Engineer: The target is a DUF2188 domain-containing protein, possibly just one domain of it. Its site mixes greasy side chains on strands with charged groups and glycine-rich loops. How does a nanobody cover the nonpolar parts while satisfying the polar ones?

Target sequence: MTGKNQWVSPHGDQWAVKGAGNGKATKLFDKKSDALDFAKNVAKNQHSELIGQKQNGQINLKNSYGKDPFPPKDKN

Starting nanobody: QVQLQESGGGLVQPGGSLRLSCAASGDIDSNALLGWYRQSPGKQRELVATIDGRGGAFHVYSVKGRFTISRENAKNAWYLQMNSLKPEDTGVYYCHALLRGLRQSWGQGTQVTVSS

Modelled complex:
């Protein structure tokens, strides 16, 4: 059973990490890089995907850590 | 190629409800990220909600608790239930799929107008 995909989203002046389908954020971070590191580790452990948003809400990152951990990754 | 067609838009009073539907022609893989975007007058197109292949939904804060995305895999379709509509929800709503190989597919858009 694989875990939920992990979102890194803007949340005011902070960045929220949230599993898809959850009602509340797992954790808030001041820096996007820290949120991404946390969410990446969760997605790796759960064999799921990391989905990242820019400050304006556009999706700019979608990385899979499931079946093939080396596929080309989105860049921004 | 995958083509997307929206339906369900229209004019509704504040507090009302609408249900948008997106039908896809062609194959949508199980890992596709399916969603809805909107473009309000004078603003850029923005994400509203997504649903992933595991059934995990993501809703942006401004619609959380009012909008619900869902999907029907057997029909190659996904939906946006919009409740408690506000004038600021007015805009053109587009269905969207992020497919295998990072390909994107967009619908042509359906107008939603929330006005007294």
């Amino acid at each position: 059973m694989t875990g939920k995909n992990q979102w890194v989203s803007p949340h005011g002046d902070q960045w929220a990490v949230k599993g898809a389908g959850n009602g509340k954020a797992t954790k808030l971070f001041d820096k996007k890089s820290d949120a991404l590191d946390f969410a990446k580790n969760v997605a790796k452990n759960q064999h799921s995907e990391l989905i990242g948003q820019k400050q304006n809400g556009q999706i700019n990152l979608k990385n899979s850590y499931g079946k093939d951990p080396f596929p080309p990754k989105d860049k921004n | 190629q995958v083509q997307l067609q929206e339906s369900g838009g229209g004019l509704v009073q504040p507090g009302g409800s609408l249900r948008l539907s997106c039908a896809a022609s062609g194959d949508i893989d199980s890992n596709a990220l399916l969603g809805w975007y909107r473009q309000s007058p004078g603003k850029q197109r923005e994400l509203v909600a997504t649903i992933d292949g595991r059934g995990g939904a993501f809703h942006v804060y401004s619609v959380k608790g009012r909008f619900t995305i869902s999907r029907e895999n057997a029909k190659n379709a996904w939906y946006l239930q919009m409740n408690s509509l506000k004038p600021e929800d007015t805009g053109v709503y587009y269905c969207h799929a992020l497919l295998r190989g990072l390909r994107q597919s967009w619908g042509q858009g359906t107008q939603v107008t929330v006005s007294s």

Analyst: Every structure and binding verdict here is computed rather than measured. Numbering is sequential along each chain, not by an antibody scheme. Initially, binder L33, L47, T50 and F58 gather around target W7, while binder D52 and R54 hydrogen-bond to target N5.

Engineer: Suppose the binder carries L98M, in CDR3. Is it predicted to bind more poorly?

Analyst: No, about as well, so the starting design remains the baseline. Leucine lies against target K62. Methionine also reaches target I59, without evident benefit.

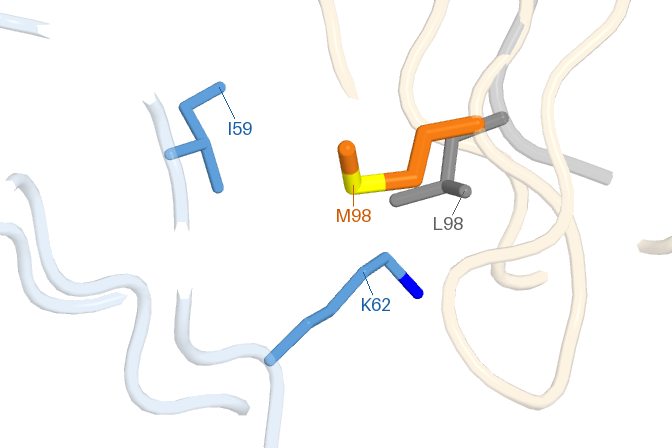
L98M beside target I59 and K62, with the old side chain gray, the new one orange and target residues blue. Throughout, dashed lines are the polar contacts of just the one model drawn; the text goes by what most predictions agree on, which may be fewer bonds.

Engineer: Judge F58Y, in CDR2: does predicted binding drop?

Analyst: Yes, sharply. Phenylalanine rests against target W7 and Q53, whereas the tyrosine variant cannot be placed reliably. The added hydroxyl may not fit, but that is conjecture.

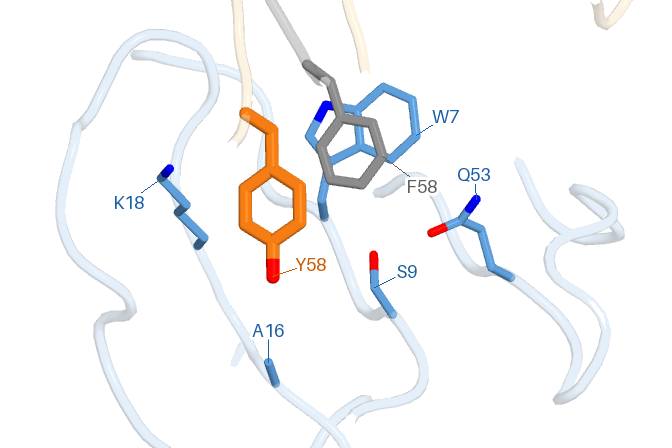
F58Y with target W7, K18 and Q53.

Engineer: Is F58N expected to increase affinity?

Analyst: Yes, a large increase is expected, and this becomes the baseline. Asparagine gives up the ring's contacts with target W7 and Q53 and hydrogen-bonds to the backbone of target G21. Binder L102 also gains contact with target L61. Glycine leaves its backbone accessible, which plausibly suits a small amide.

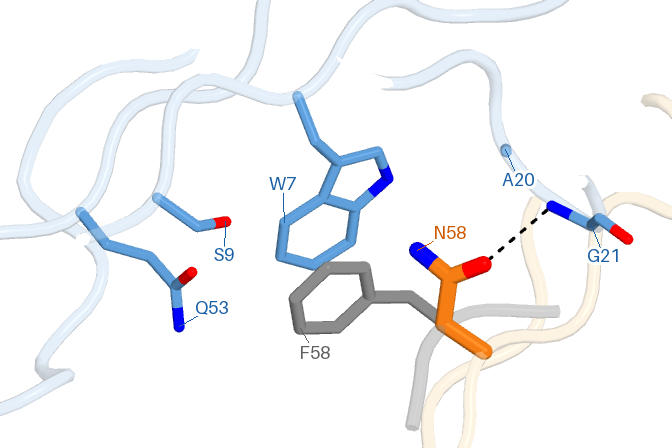
F58N with target W7, G21 and Q53.

Engineer: On this baseline, is L98M likely to reinforce the interaction?

Analyst: No, it is likely left as is, and leucine stays. Both side chains now touch target I59 and K62.

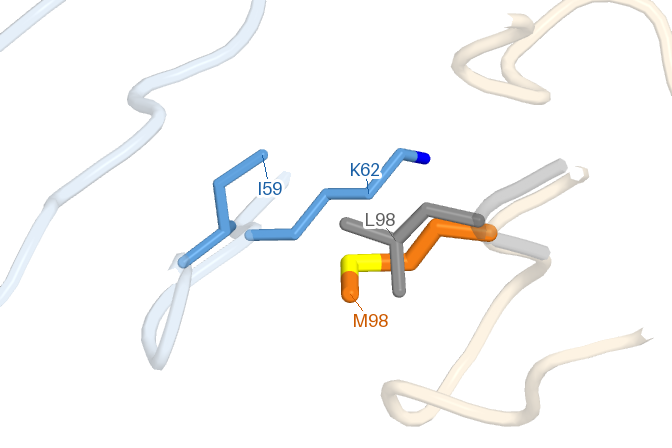
L98M with target I59 and K62.

Engineer: Tag the prediction for G101I, in CDR3: better, worse or tie?

Analyst: Better, and it joins the baseline. Glycine has no lasting contact, while isoleucine settles against target I59, N60 and L61. Binder L102 loses its hold on target N60 and L61, but binder L99 gains a backbone hydrogen bond to target K62. The branched side chain probably covers this largely nonpolar stretch of strand and steadies the loop.

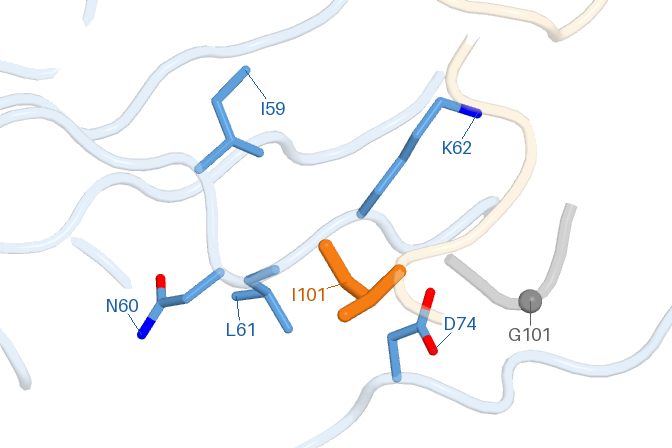
G101I with target I59, N60 and L61, the old binder laid onto the new pose.

Engineer: Does R100G, next door, make the binder weaker in the model?

Analyst: Yes, weaker. Arginine only grazes target F70, glycine makes no stable contact, and binder L33 picks up target I51. These contacts hardly explain the loss; glycine may loosen the loop.

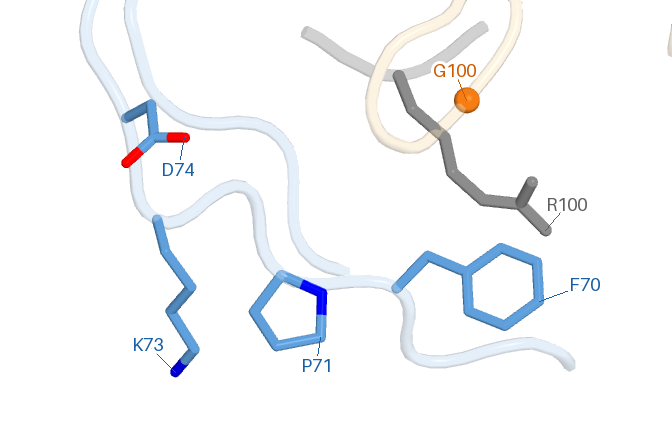
R100G near target F70 and D74.

Engineer: Suppose R100M is present instead. Is predicted binding poorer?

Analyst: No, about as good, and arginine stays. Methionine also loses the brush with target F70, so neither that contact nor the charge seems essential. This fits the idea that glycine's flexibility is the trouble.

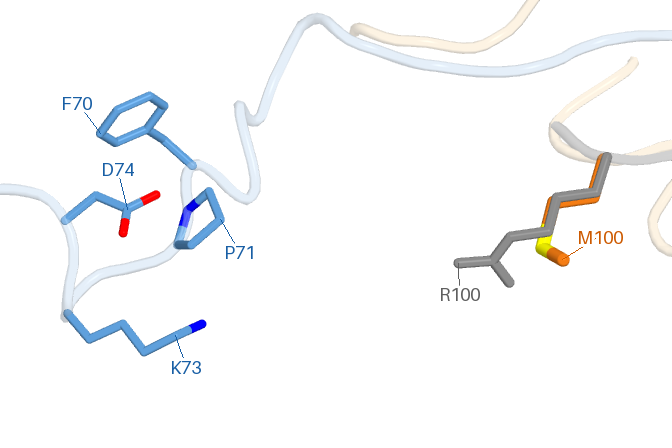
R100M near target F70 and D74.

Engineer: Judge N31S, in CDR1: does modelled binding fall?

Analyst: No, it holds steady, leaving the baseline unchanged. Both residues hydrogen-bond to target K62 through their backbone, which needs no particular side chain.

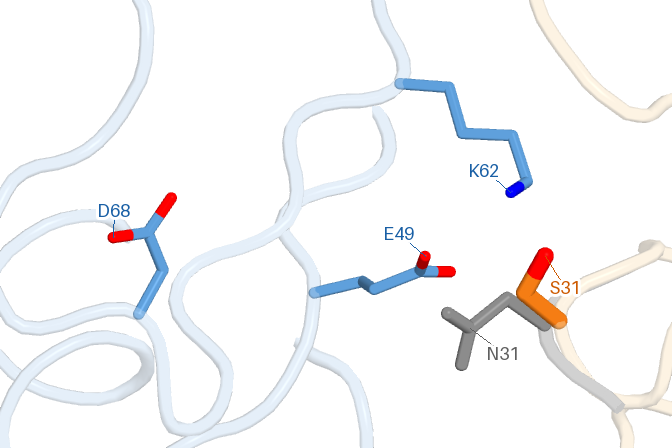
N31S with target E49, K62 and D68.

Engineer: With F58N+G101I in place, is L98M expected to increase affinity?

Analyst: Yes, an increase is expected, and it enters the baseline. Both residues still touch target I59 and K62, so the contacts don't explain it. The background differs from the previous tie only by G101I, so perhaps flexible methionine fits better alongside binder I101, which shares target I59.

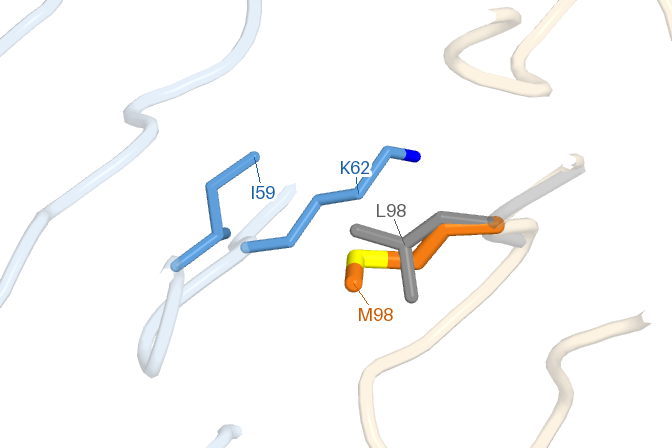
L98M with target I59 and K62.

Engineer: Is T50N, in CDR2, likely to reinforce the interaction?

Analyst: No, it is likely to be badly undermined. Both residues lie against target W7. Threonine can offer the ring a methyl group, and a polar amide may be a poor replacement.

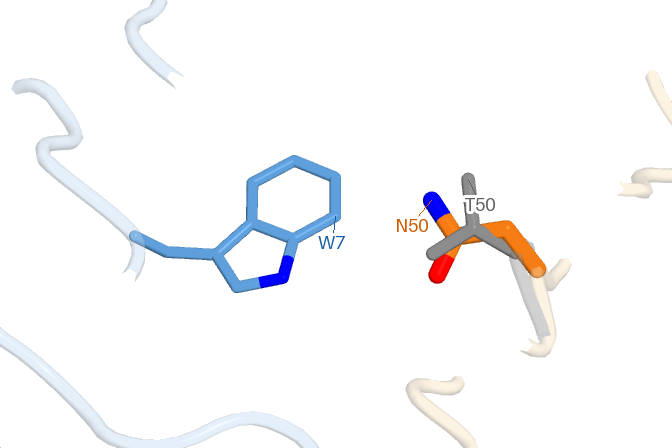
T50N beside target W7.

Engineer: Which tag does the prediction give N31D: better, worse or tie?

Analyst: Tie, so asparagine stays. In this baseline it also hydrogen-bonds to target D68. Aspartate loses that bond and brings a negative charge near target E49, yet keeps the backbone bond to target K62, which may matter more.

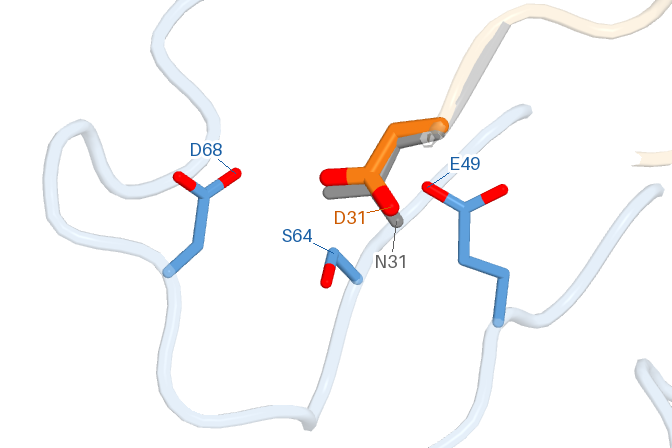
N31D with target E49, S64 and D68.

Engineer: Does T50E make for a weaker predicted binder?

Analyst: Yes, much weaker. Glutamate keeps threonine's contact with target W7 and adds target I59, while binder L33 reaches target I51 and binder N58 reaches target W7. The cost of burying a charge among nonpolar groups probably outweighs the extra contact.

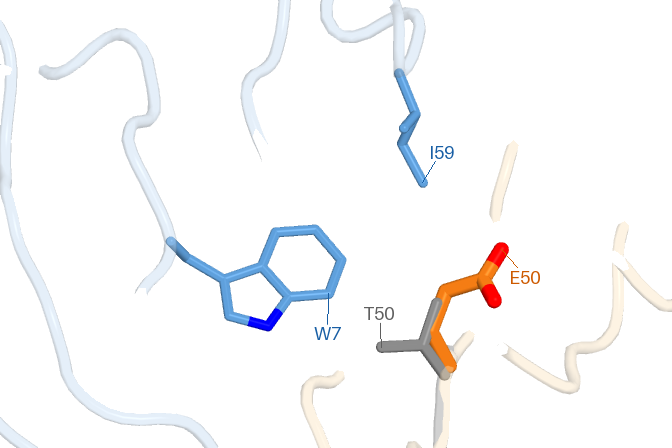
T50E with target W7 and I59.

Engineer: Suppose we have I101Y. Is poorer binding predicted?

Analyst: Yes, far poorer. Tyrosine leaves isoleucine's place on target I59, N60 and L61 for target F70, and binder L99 loses its backbone bond to target K62. New contacts of binder N31 with target E49 and binder L102 with target L61 don't compensate. The ring may be too bulky for isoleucine's niche.

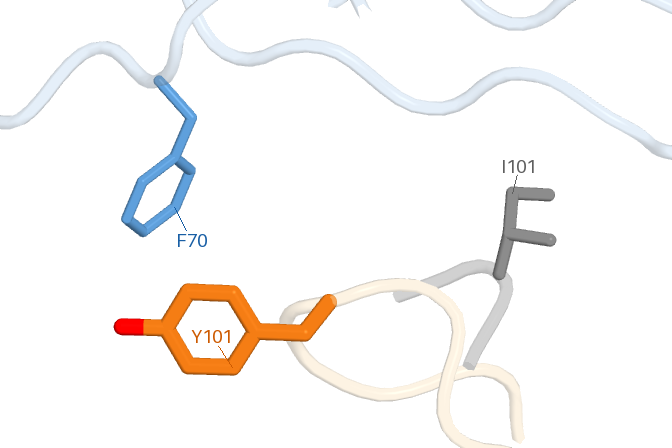
I101Y with target F70, the old binder laid onto the new pose.

Engineer: Judge T50R: does computed binding drop?

Analyst: Yes, steeply. Like threonine, arginine touches target W7, and the variant fares badly even though binder K64 no longer sits near the like charge of target K18. With the amide and both charges disfavored, this spot seems to need something compact and partly nonpolar.

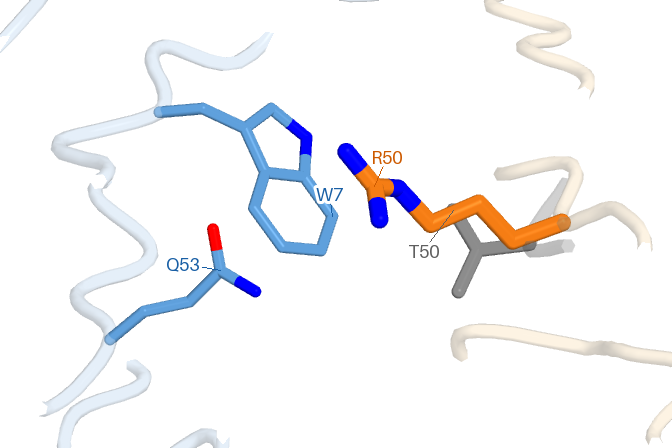
T50R with target W7 and Q53.

Engineer: Is N31T expected to raise affinity?

Analyst: No, no change is expected, and asparagine remains. Threonine drops the bond to target D68 but keeps the backbone bond to target K62, again suggesting that the side chain is secondary.

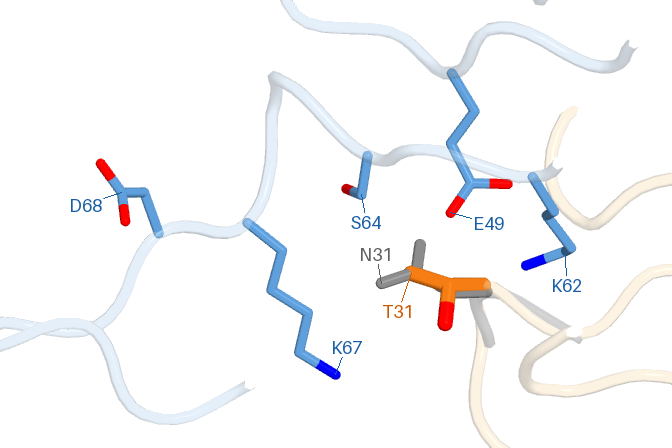
N31T with target K62 and D68.

Engineer: Is the interaction likely to be reinforced by G56L, in CDR2?

Analyst: No, it is likely to be severely undermined. Glycine just skims target A20 and G21, and leucine yields no trustworthy model of the complex. There may be no room for a side chain, or the turn may need glycine's backbone freedom.

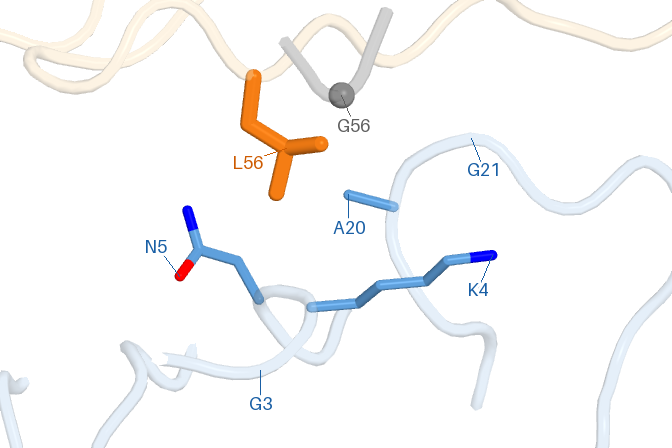
G56L near target N5, A20 and G21.

Engineer: Tag the prediction for N58L: better, worse or tie?

Analyst: Worse. Leucine trades the hydrogen bond to target G21 for contact with target W7 and A20, and binder L33 gains target I51. As with phenylalanine, nonpolar contact here appears to be worth less than the amide's bond.

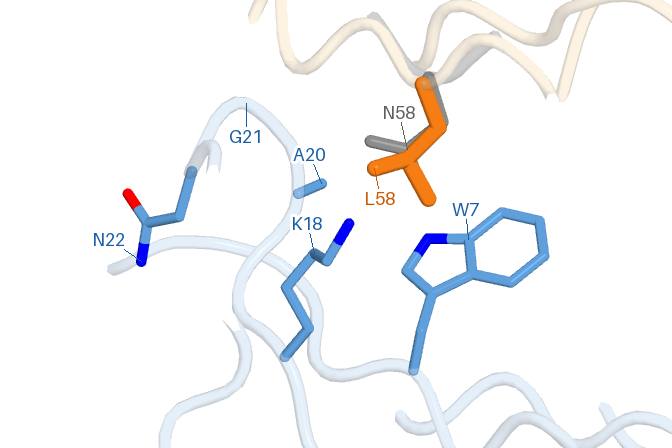
N58L with target W7, A20 and G21.

Engineer: Which design comes out best overall?

Analyst: F58N+G101I+L98M, which is predicted to bind far better than the starting design, with a confidently modelled interface.

Final nanobody: QVQLQESGGGLVQPGGSLRLSCAASGDIDSNALLGWYRQSPGKQRELVATIDGRGGANHVYSVKGRFTISRENAKNAWYLQMNSLKPEDTGVYYCHAMLRILRQSWGQGTQVTVSS

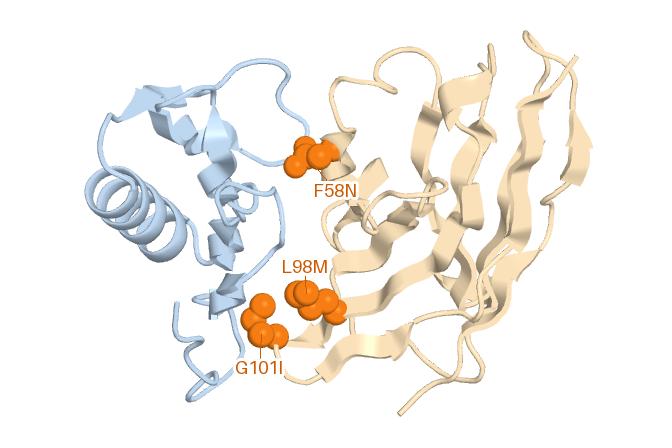
The final complex, with the target pale blue, the binder pale orange and side chains that differ from the start as orange spheres.

Engineer: So what does this target want from a binder?

Analyst: In CDR2, the predictions favor compact T50 against target W7, glycine at 56, and asparagine at 58 bonding to the backbone of target G21. In CDR3, they favor branched, nonpolar I101 on target I59, N60 and L61 and, once that is present, M98 on target I59 and K62.

The backbones of binder residues 31 and 99 hydrogen-bond to target K62, and position 31 accepts several small polar side chains. Binder L33 on target W7, and binder D52 and R54 at target N5, persist in the final interface, though no variant tests them.

The predictions argue against an amide or a charge at binder position 50, leucine at 56, aromatic or greasy residues at 58, glycine at 100 and tyrosine at 101. They favor matching each side chain's size and polarity to its spot over simply touching more of the target.